The target was a secreted protein, possibly represented by just one of its domains.

Target sequence: MKNWLLAVGLLAIGGQALAAAKPCEELKSEIDAKLKAKGVSGYSLEVVDKGAAGSAKVVGTCDGGRKEIVYSRK

Starting nanobody, with residues numbered sequentially along the chain: QVQLVESGGGLVQAGGSLRLSCAASGSTSSIDEMGWYRQAPGKERELVAAILLGGGSPYYADSVKGRFTISRDNAKNTVYLQMNSLKPEDTAVYYCAALELRGDYAYWGQGTQVTVSS

Here is the predicted structure of the unmutated complex.
Amino acid sequence: MKNWLLAVGLLAIGGQALAAAKPCEELKSEIDAKLKAKGVSGYSLEVVDKGAAGSAKVVGTCDGGRKEIVYSRK
Amino acid sequence: QVQLVESGGGLVQAGGSLRLSCAASGSTSSIDEMGWYRQAPGKERELVAAILLGGGSPYYADSVKGRFTISRDNAKNTVYLQMNSLKPEDTAVYYCAALELRGDYAYWGQGTQVTVSS
Repeated sequence: MKNWLLAVGLLAIGGQALAAAKPCEELKSEIDAKLKAKGVSGYSLEVVDKGAAGSAKVVGTCDGGRKEIVYSRK
Repeated sequence: QVQLVESGGGLVQAGGSLRLSCAASGSTSSIDEMGWYRQAPGKERELVAAILLGGGSPYYADSVKGRFTISRDNAKNTVYLQMNSLKPEDTAVYYCAALELRGDYAYWGQGTQVTVSS
């Protein structure tokens, strides 16, 4: 217990500072899982450059804001 | 909290038409998409049509293209499904859905029965 608390404290400080920017494929997988959990089907998710969504719905941003995840129906 | 109320279902002969309505009430500001799903007995629920509230072209399942039209009235938070040239295969319970694409929730109506007799 005591060693776990100290390790968590140190890892939390270091881990939060080292938390990686979310990769687009990881964010895409997370959004996909949320949609499936809500009962949503019949969609596609695509990674595009910022501003390249056109009329598609932007549902996330990634790669430091340089890319977007767009939602559309198949 | 969002509540959806469907109406407009019923019994109709093949070749006929019905118009379904879905009124959304409550905290609707986070809803990104509304649409219609249907489920026939013993079958999986399937997407029929959907529309993004921010704009864009509506989506239709291949089985209903050219026969069904989804539309909406933003001022009333209401979507419609105009169903023309109905076939017995369109017989199902039709569910309205309102989706938070960037949030945690999807909301489903209670369903309205559509029965198409031959």

Every structure and binding outcome below came from computation, and nothing was tested experimentally.

The first candidate carried E33→D in CDR1 and L52→S in CDR2, and was predicted to bind worse than the starting design. It gave no reliable binding pose. Binder E33 had formed a salt bridge with target R73 and a hydrogen bond to target Y71, while L52 had rested against target K57. Aspartate keeps the charge but shortens the reach, and serine offers little nonpolar surface, so either could have contributed.

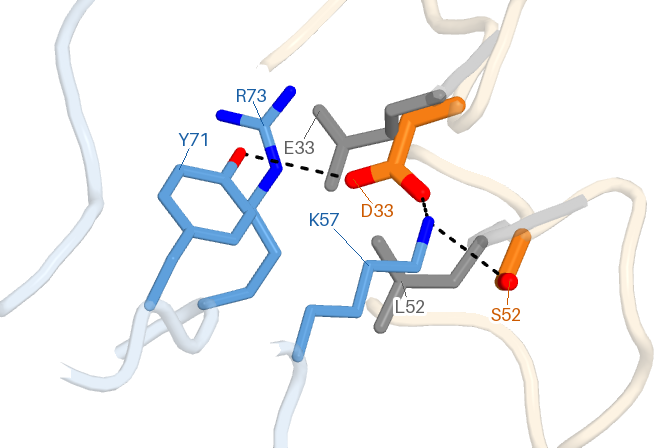
E33→D and L52→S beside target K57, Y71 and R73, with old side chains in gray, new ones in orange and target residues in blue. Each close-up shows one of several predicted models, with close polar atoms joined by dashes; some don't hold up in repeat predictions, and the text doesn't count them.

The CDR3 replacements R102→M and D104→L were expected to make binding much stronger, and this candidate became the baseline. Binder D104 had formed a salt bridge with target K34, whereas leucine lay against I31, K34 and L35 on the target's helix. M102 only grazed target V58, but no longer placed a positive charge near target K57. Binder Y105 gained contact with target K38, while E100 and G103 lost their backbone hydrogen bonds to it. Covering the helix's nonpolar surface and relieving repulsion were both plausible benefits.

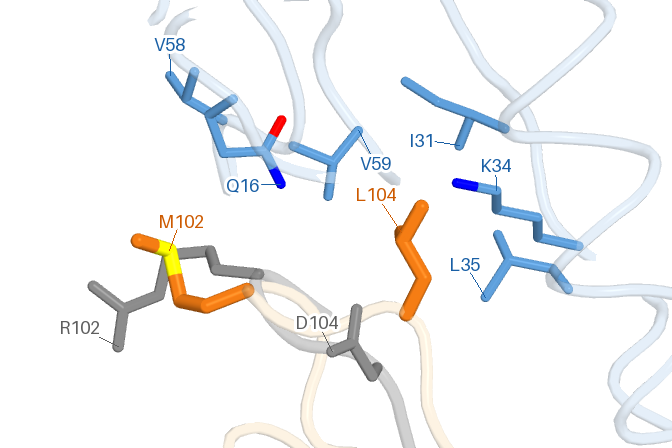
D104→L and R102→M near target I31, K34, L35, V58 and V59, with the old binder laid onto the new pose.

With D32→L in CDR1 and Y59→K in CDR2 adopted, the target was predicted to be held far more weakly, and no dependable pose emerged. Leucine could not reproduce the salt bridge from binder D32 to target K57. Lysine put a positive charge where the tyrosine had lain against target R73 and K74, which probably suited that basic patch poorly.

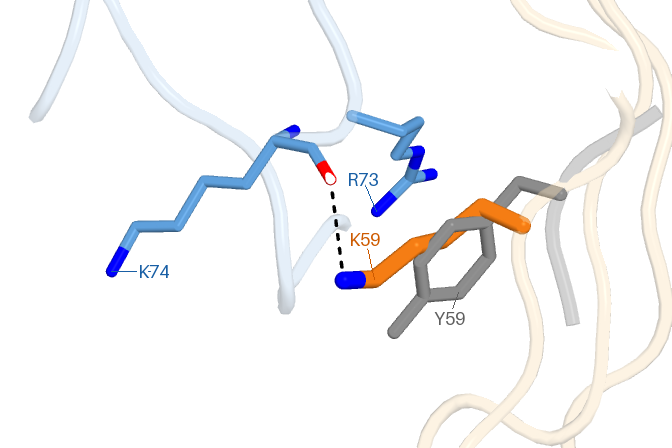
Y59→K beside target R73 and K74.

With L101→I and L104→D in CDR3, the target was engaged far worse than by the baseline in the prediction. Binder I101 kept the leucine's contacts with target K57 and Y71, and added V59 and a backbone hydrogen bond to K38. Binder D104, however, gave up target I31, K34 and L35 and merely brushed K38. Leaving the helix uncovered seemed the likelier cause.

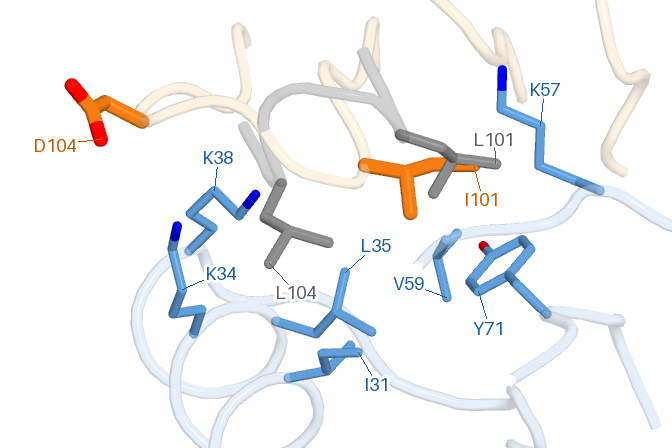
L101→I and L104→D with target I31, K34, L35, K38, K57, V59 and Y71.

Compared with the baseline, the binder carrying L101→Y and A106→Q in CDR3 showed a large loss of predicted affinity. Its position on the target was uncertain. Binder L101 had fitted against target K57 and Y71, where a tyrosine ring may have been too bulky. A106 had only skimmed target K38 and V40, but a longer side chain there could also have interfered.

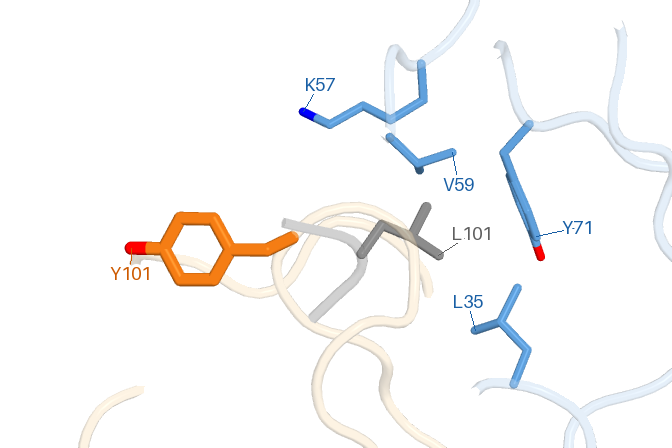
L101→Y laid onto the baseline pose, near target L35, K57, V59 and Y71.

For the variant with L104→D and A106→S, modelled binding deteriorated sharply. Binder D104 recovered the salt bridge with target K34, and S106 formed a hydrogen bond to the backbone of target K38. The leucine's contacts with target I31 and L35 disappeared, as did the hydrogen bond from binder framework residue Y37 to the backbone of target S41. The added polar interactions apparently did not make up for these losses.

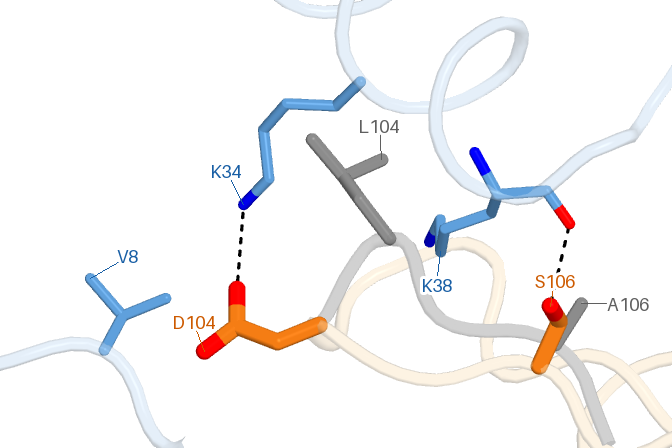
L104→D and A106→S near target K34 and K38, with the old binder laid onto the new pose.

Against the baseline, the candidate with L101→K and A106→Q was predicted to bind far worse, and it could not be placed reliably. Lysine would have brought a positive charge to the spot where binder L101 met target K57 and Y71, making repulsion plausible. Because A106→Q also accompanied the earlier tyrosine at 101, it could have contributed to both results.

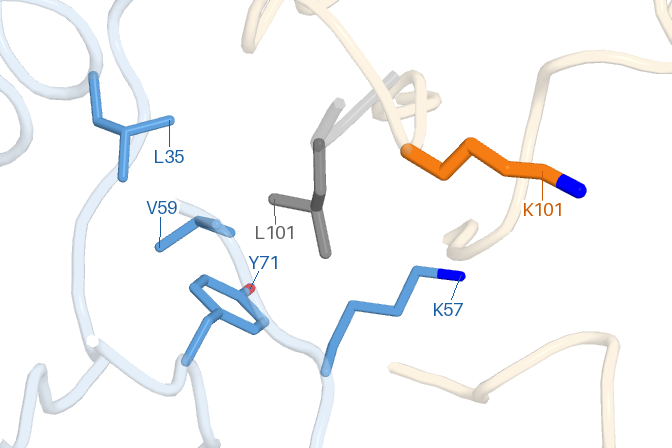
L101→K laid onto the baseline pose, near target L35, K57, V59 and Y71.

The replacements Y59→N and L104→Q were expected to weaken binding greatly, and the model settled on no clear pose. Asparagine offered less reach and surface than binder Y59 had presented to target R73 and K74. Glutamine at 104 would have set a polar amide against target I31 and L35, probably a poor match for their hydrocarbon side chains.

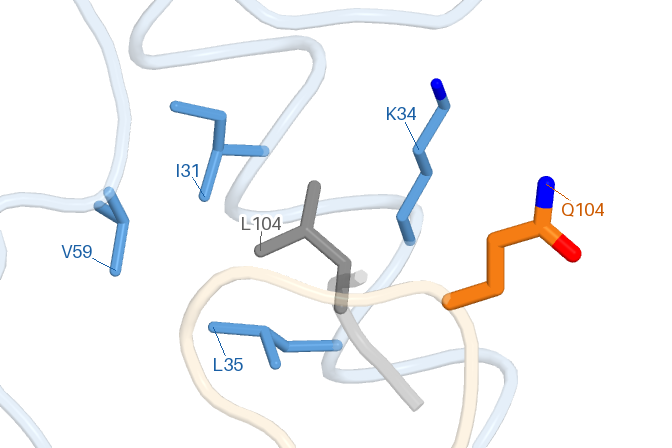
L104→Q laid onto the baseline pose, near target I31, K34, L35 and V59.

With A50→H in CDR2 and L104→I in CDR3, the modelled hold on the target was much weaker, again without a trustworthy pose. Binder A50 had sat against target R73, where histidine may have lacked room. Isoleucine preserved the hydrophobic character of 104, but branches closer to the backbone and may have fitted the target helix differently. The two effects could not be separated.

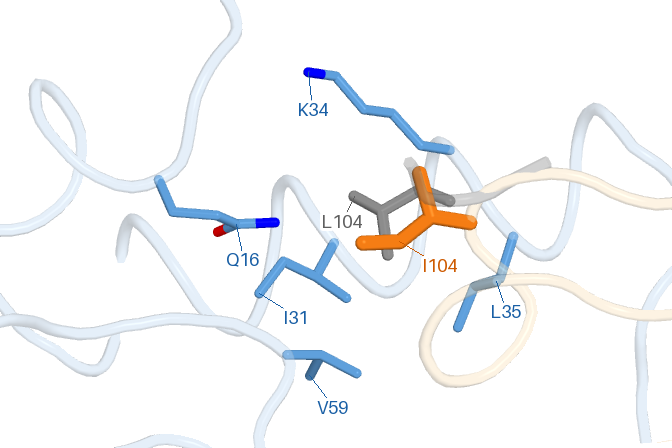
L104→I laid onto the baseline pose, near target I31, K34, L35 and V59.

With G55→D and Y59→Q in CDR2, the target was predicted to be engaged better, and this candidate became the baseline. The tyrosine had simply leaned on target R73 and K74. Glutamine stayed against R73 and formed hydrogen bonds to it and to the backbone of target G42. Binder L99 also gained contact with target L35 and Y71, and binder L101 with target V59. Position 55 made no stable contact before or after, so the glutamine offered the more direct explanation, although added negative charge might have helped near this basic site.

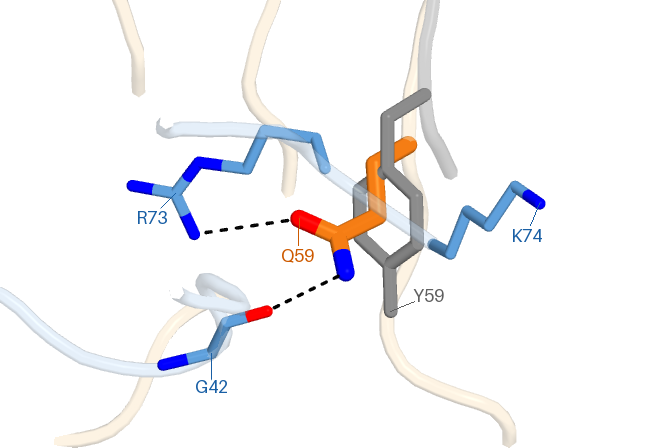
Y59→Q with target G42, R73 and K74.

Relative to the new baseline, the binder carrying Q59→Y and L104→D showed a large drop in computed affinity. Tyrosine returned to target R73 and K74 without the glutamine's hydrogen bonds. Aspartate again paired with target K34 at the expense of I31 and L35, and binder L99 lost target L35 and Y71. The result was consistent with earlier candidates at both positions.

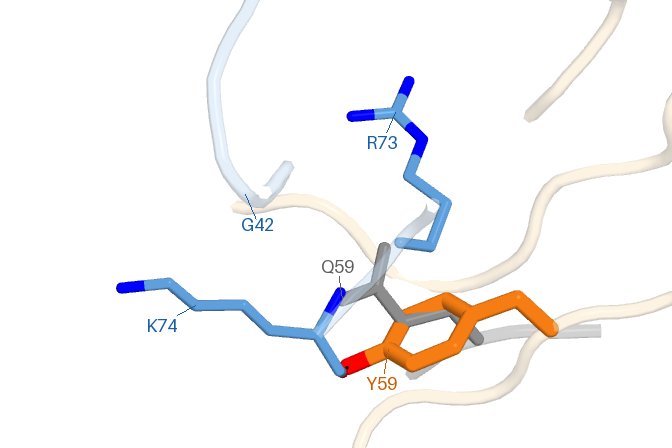
Q59→Y with target G42, R73 and K74.

For the variant with D32→S and L101→A, predicted binding deteriorated severely, leaving no credible pose. Serine removed the charge that had paired binder D32 with target K57. Alanine removed most of the side chain that had covered target K57, V59 and Y71. Both replacements thus probably withdrew support from the same strand surface.

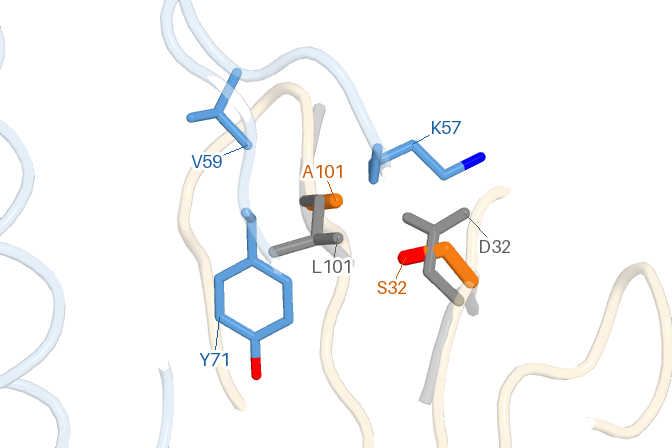
L101→A and D32→S with target K57, V59 and Y71.

The candidate with E33→L and Q59→W was predicted to bind far worse than the baseline, and its pose was unresolved. Leucine could supply neither the salt bridge from binder E33 to target R73 nor the hydrogen bond to target Y71. Tryptophan was much bulkier than binder Q59 and unlikely to reproduce its hydrogen bonds to target G42 and R73.

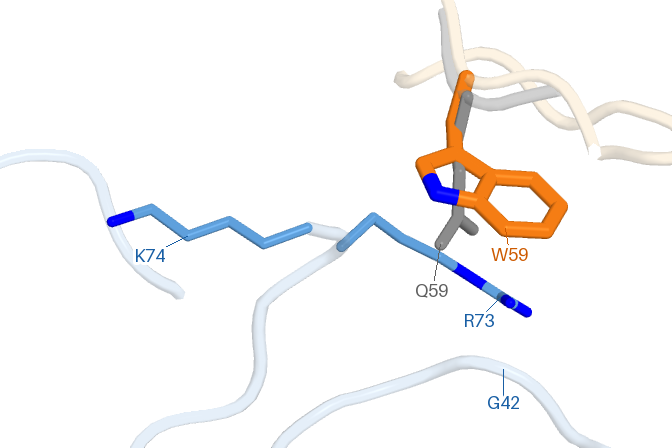
Q59→W laid onto the baseline pose, near target G42, R73 and K74.

The replacements A50→S and L99→A were expected to make binding much weaker, and yielded no well-defined complex. Binder L99, in CDR3, had spanned target L35, V40 and Y71, which alanine was probably too short to do. Serine added a hydroxyl where binder A50 had touched target R73, so the loss could not be assigned to 99 alone.

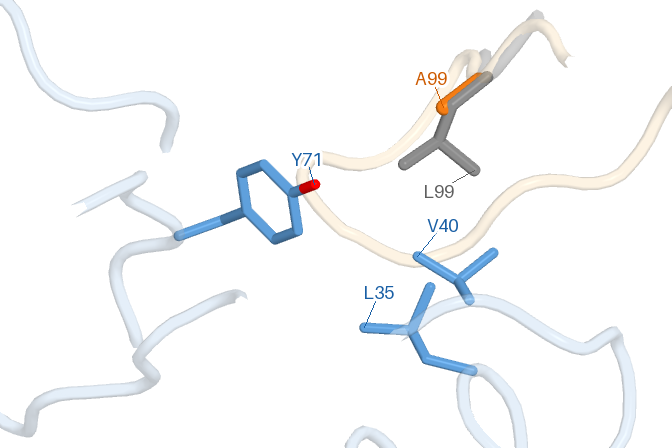
L99→A laid onto the baseline pose, near target L35, V40 and Y71.

With M102→R and G103→S adopted in CDR3, the target was predicted to be held more tightly, and this candidate became the baseline. Neither position touched the target consistently before or after, and binder Y105 took over from A106 against target K38. The contacts did not explain the gain, though serine may have restricted the loop's flexibility. The return of arginine suggested that the earlier large improvement had owed more to L104 than to M102.

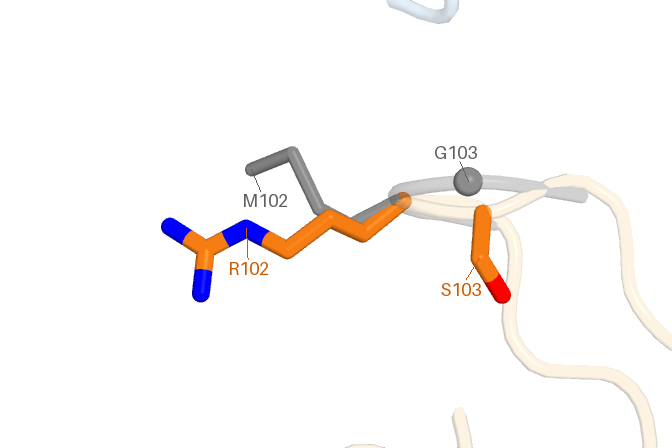
M102→R and G103→S, with no target residue close enough to be drawn.

With D32→E and L99→P in place, the target was engaged about as well as by the baseline in the model, and the baseline was retained. Binder E32 preserved the salt bridge with target K57 and also rested against that side chain. Proline kept target V40 but lost L35 and Y71, and binder L101 lost target V59. Either both replacements were tolerated, or a gain from one offset a cost from the other.

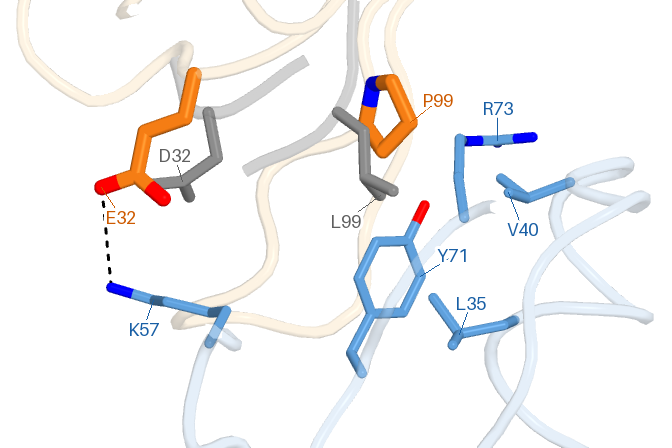
L99→P and D32→E with target L35, V40, K57, Y71 and R73.

Compared with the baseline, the binder carrying A50→G in CDR2 and Y105→F in CDR3 showed a large loss of predicted affinity. Phenylalanine lay against target K38 as the tyrosine had. Glycine lost the alanine's contact with target R73, and binder L99 no longer reached target L35. The missing methyl group or added flexibility at 50 may have mattered, but these modest contact changes did not fully account for the size of the loss.

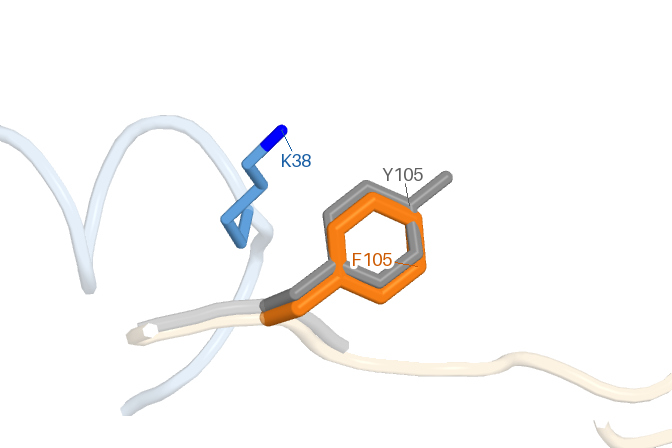
Y105→F beside target K38.

For the variant with Q59→G and L101→I, computed binding deteriorated greatly. Glycine lost the hold that binder Q59 had on target G42 and R73. Binder I101 kept target K57 and Y71 but not V59, and binder L99 lost target L35 and Y71. Binder R102 also came close to the like charge of target K57. Together, these changes suggested a loosening across the interface.

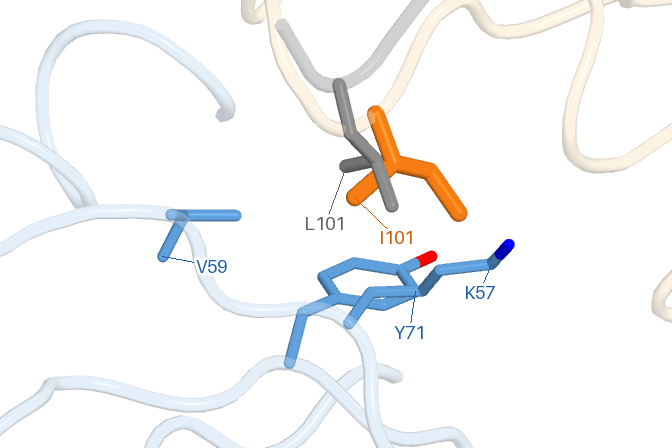
L101→I with target K57, V59 and Y71.

The candidate with E33→Q and L104→F was predicted to bind worse than the baseline. Phenylalanine preserved the leucine's contacts with target I31, K34, L35 and V59. Binder Q33 kept the hydrogen bond to target Y71 but lost the salt bridge with R73. Binder Y37 and Q59 also lost their hydrogen bonds to target R73, and A50 its contact, suggesting that the charge at 33 helped position the arginine for its other partners.

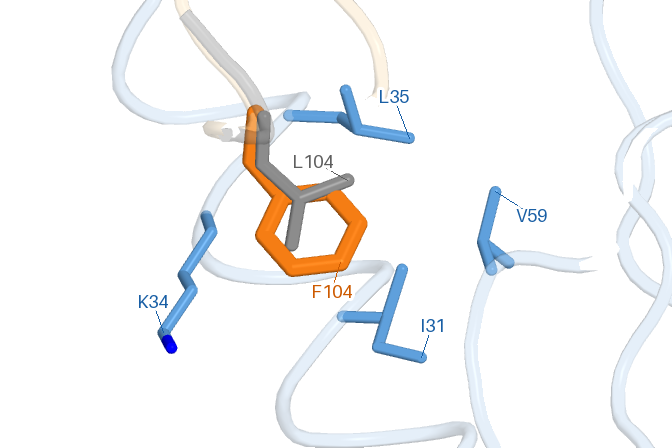
L104→F with target I31, K34, L35 and V59.

The best design overall was the baseline established by M102→R and G103→S. It differed from the starting nanobody by G55→D, Y59→Q, G103→S and D104→L. It was predicted to bind far better than the start, with moderate confidence in the modelled interface.

Final sequence: QVQLVESGGGLVQAGGSLRLSCAASGSTSSIDEMGWYRQAPGKERELVAAILLGDGSPQYADSVKGRFTISRDNAKNTVYLQMNSLKPEDTAVYYCAALELRSLYAYWGQGTQVTVSS

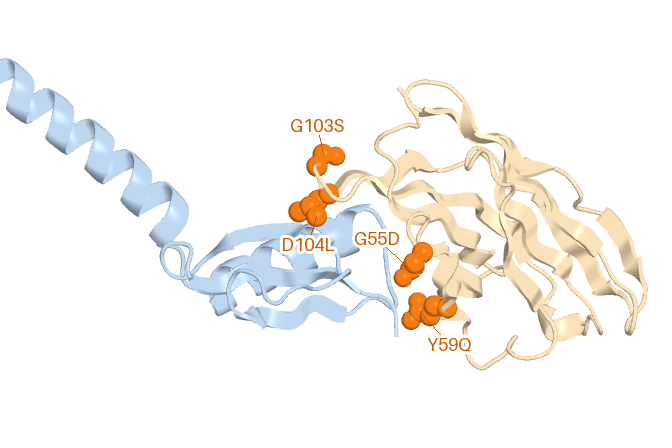
The whole final complex, with the target in pale blue, the binder in pale orange and side chains that differ from the start as orange spheres.

The predictions favored a binder that covered the target's nonpolar surface with CDR3 and met its basic residues with acidic and polar groups. Leucine at binder position 104 covered target I31, K34, L35 and V59, and appeared more useful than a salt bridge to K34. Binder L101 lay against target K57, V59 and Y71, L99 against target L35, V40 and Y71, and Y105 against target K38. Around target R73, the preferred binder residues were glutamate at 33 for charge pairing, glutamine at 59 for hydrogen bonding and a compact alanine at 50. An acid at binder position 32, either aspartate or glutamate, paired with target K57. The framework also took part, with binder Y37 hydrogen-bonded to target R73 and the S41 backbone, and binder W108 to the target K38 backbone.

The predictions disfavored aspartate or glutamine at binder position 104, loss of the acid at 32 or 33, a shorter acid at 33, and lysine at 59 or 101, facing the target's basic residues. Every candidate that replaced A50 or L101 also fared much worse in the models. Because replacements always came in pairs, these preferences remained inferences, best supported where several candidates agreed.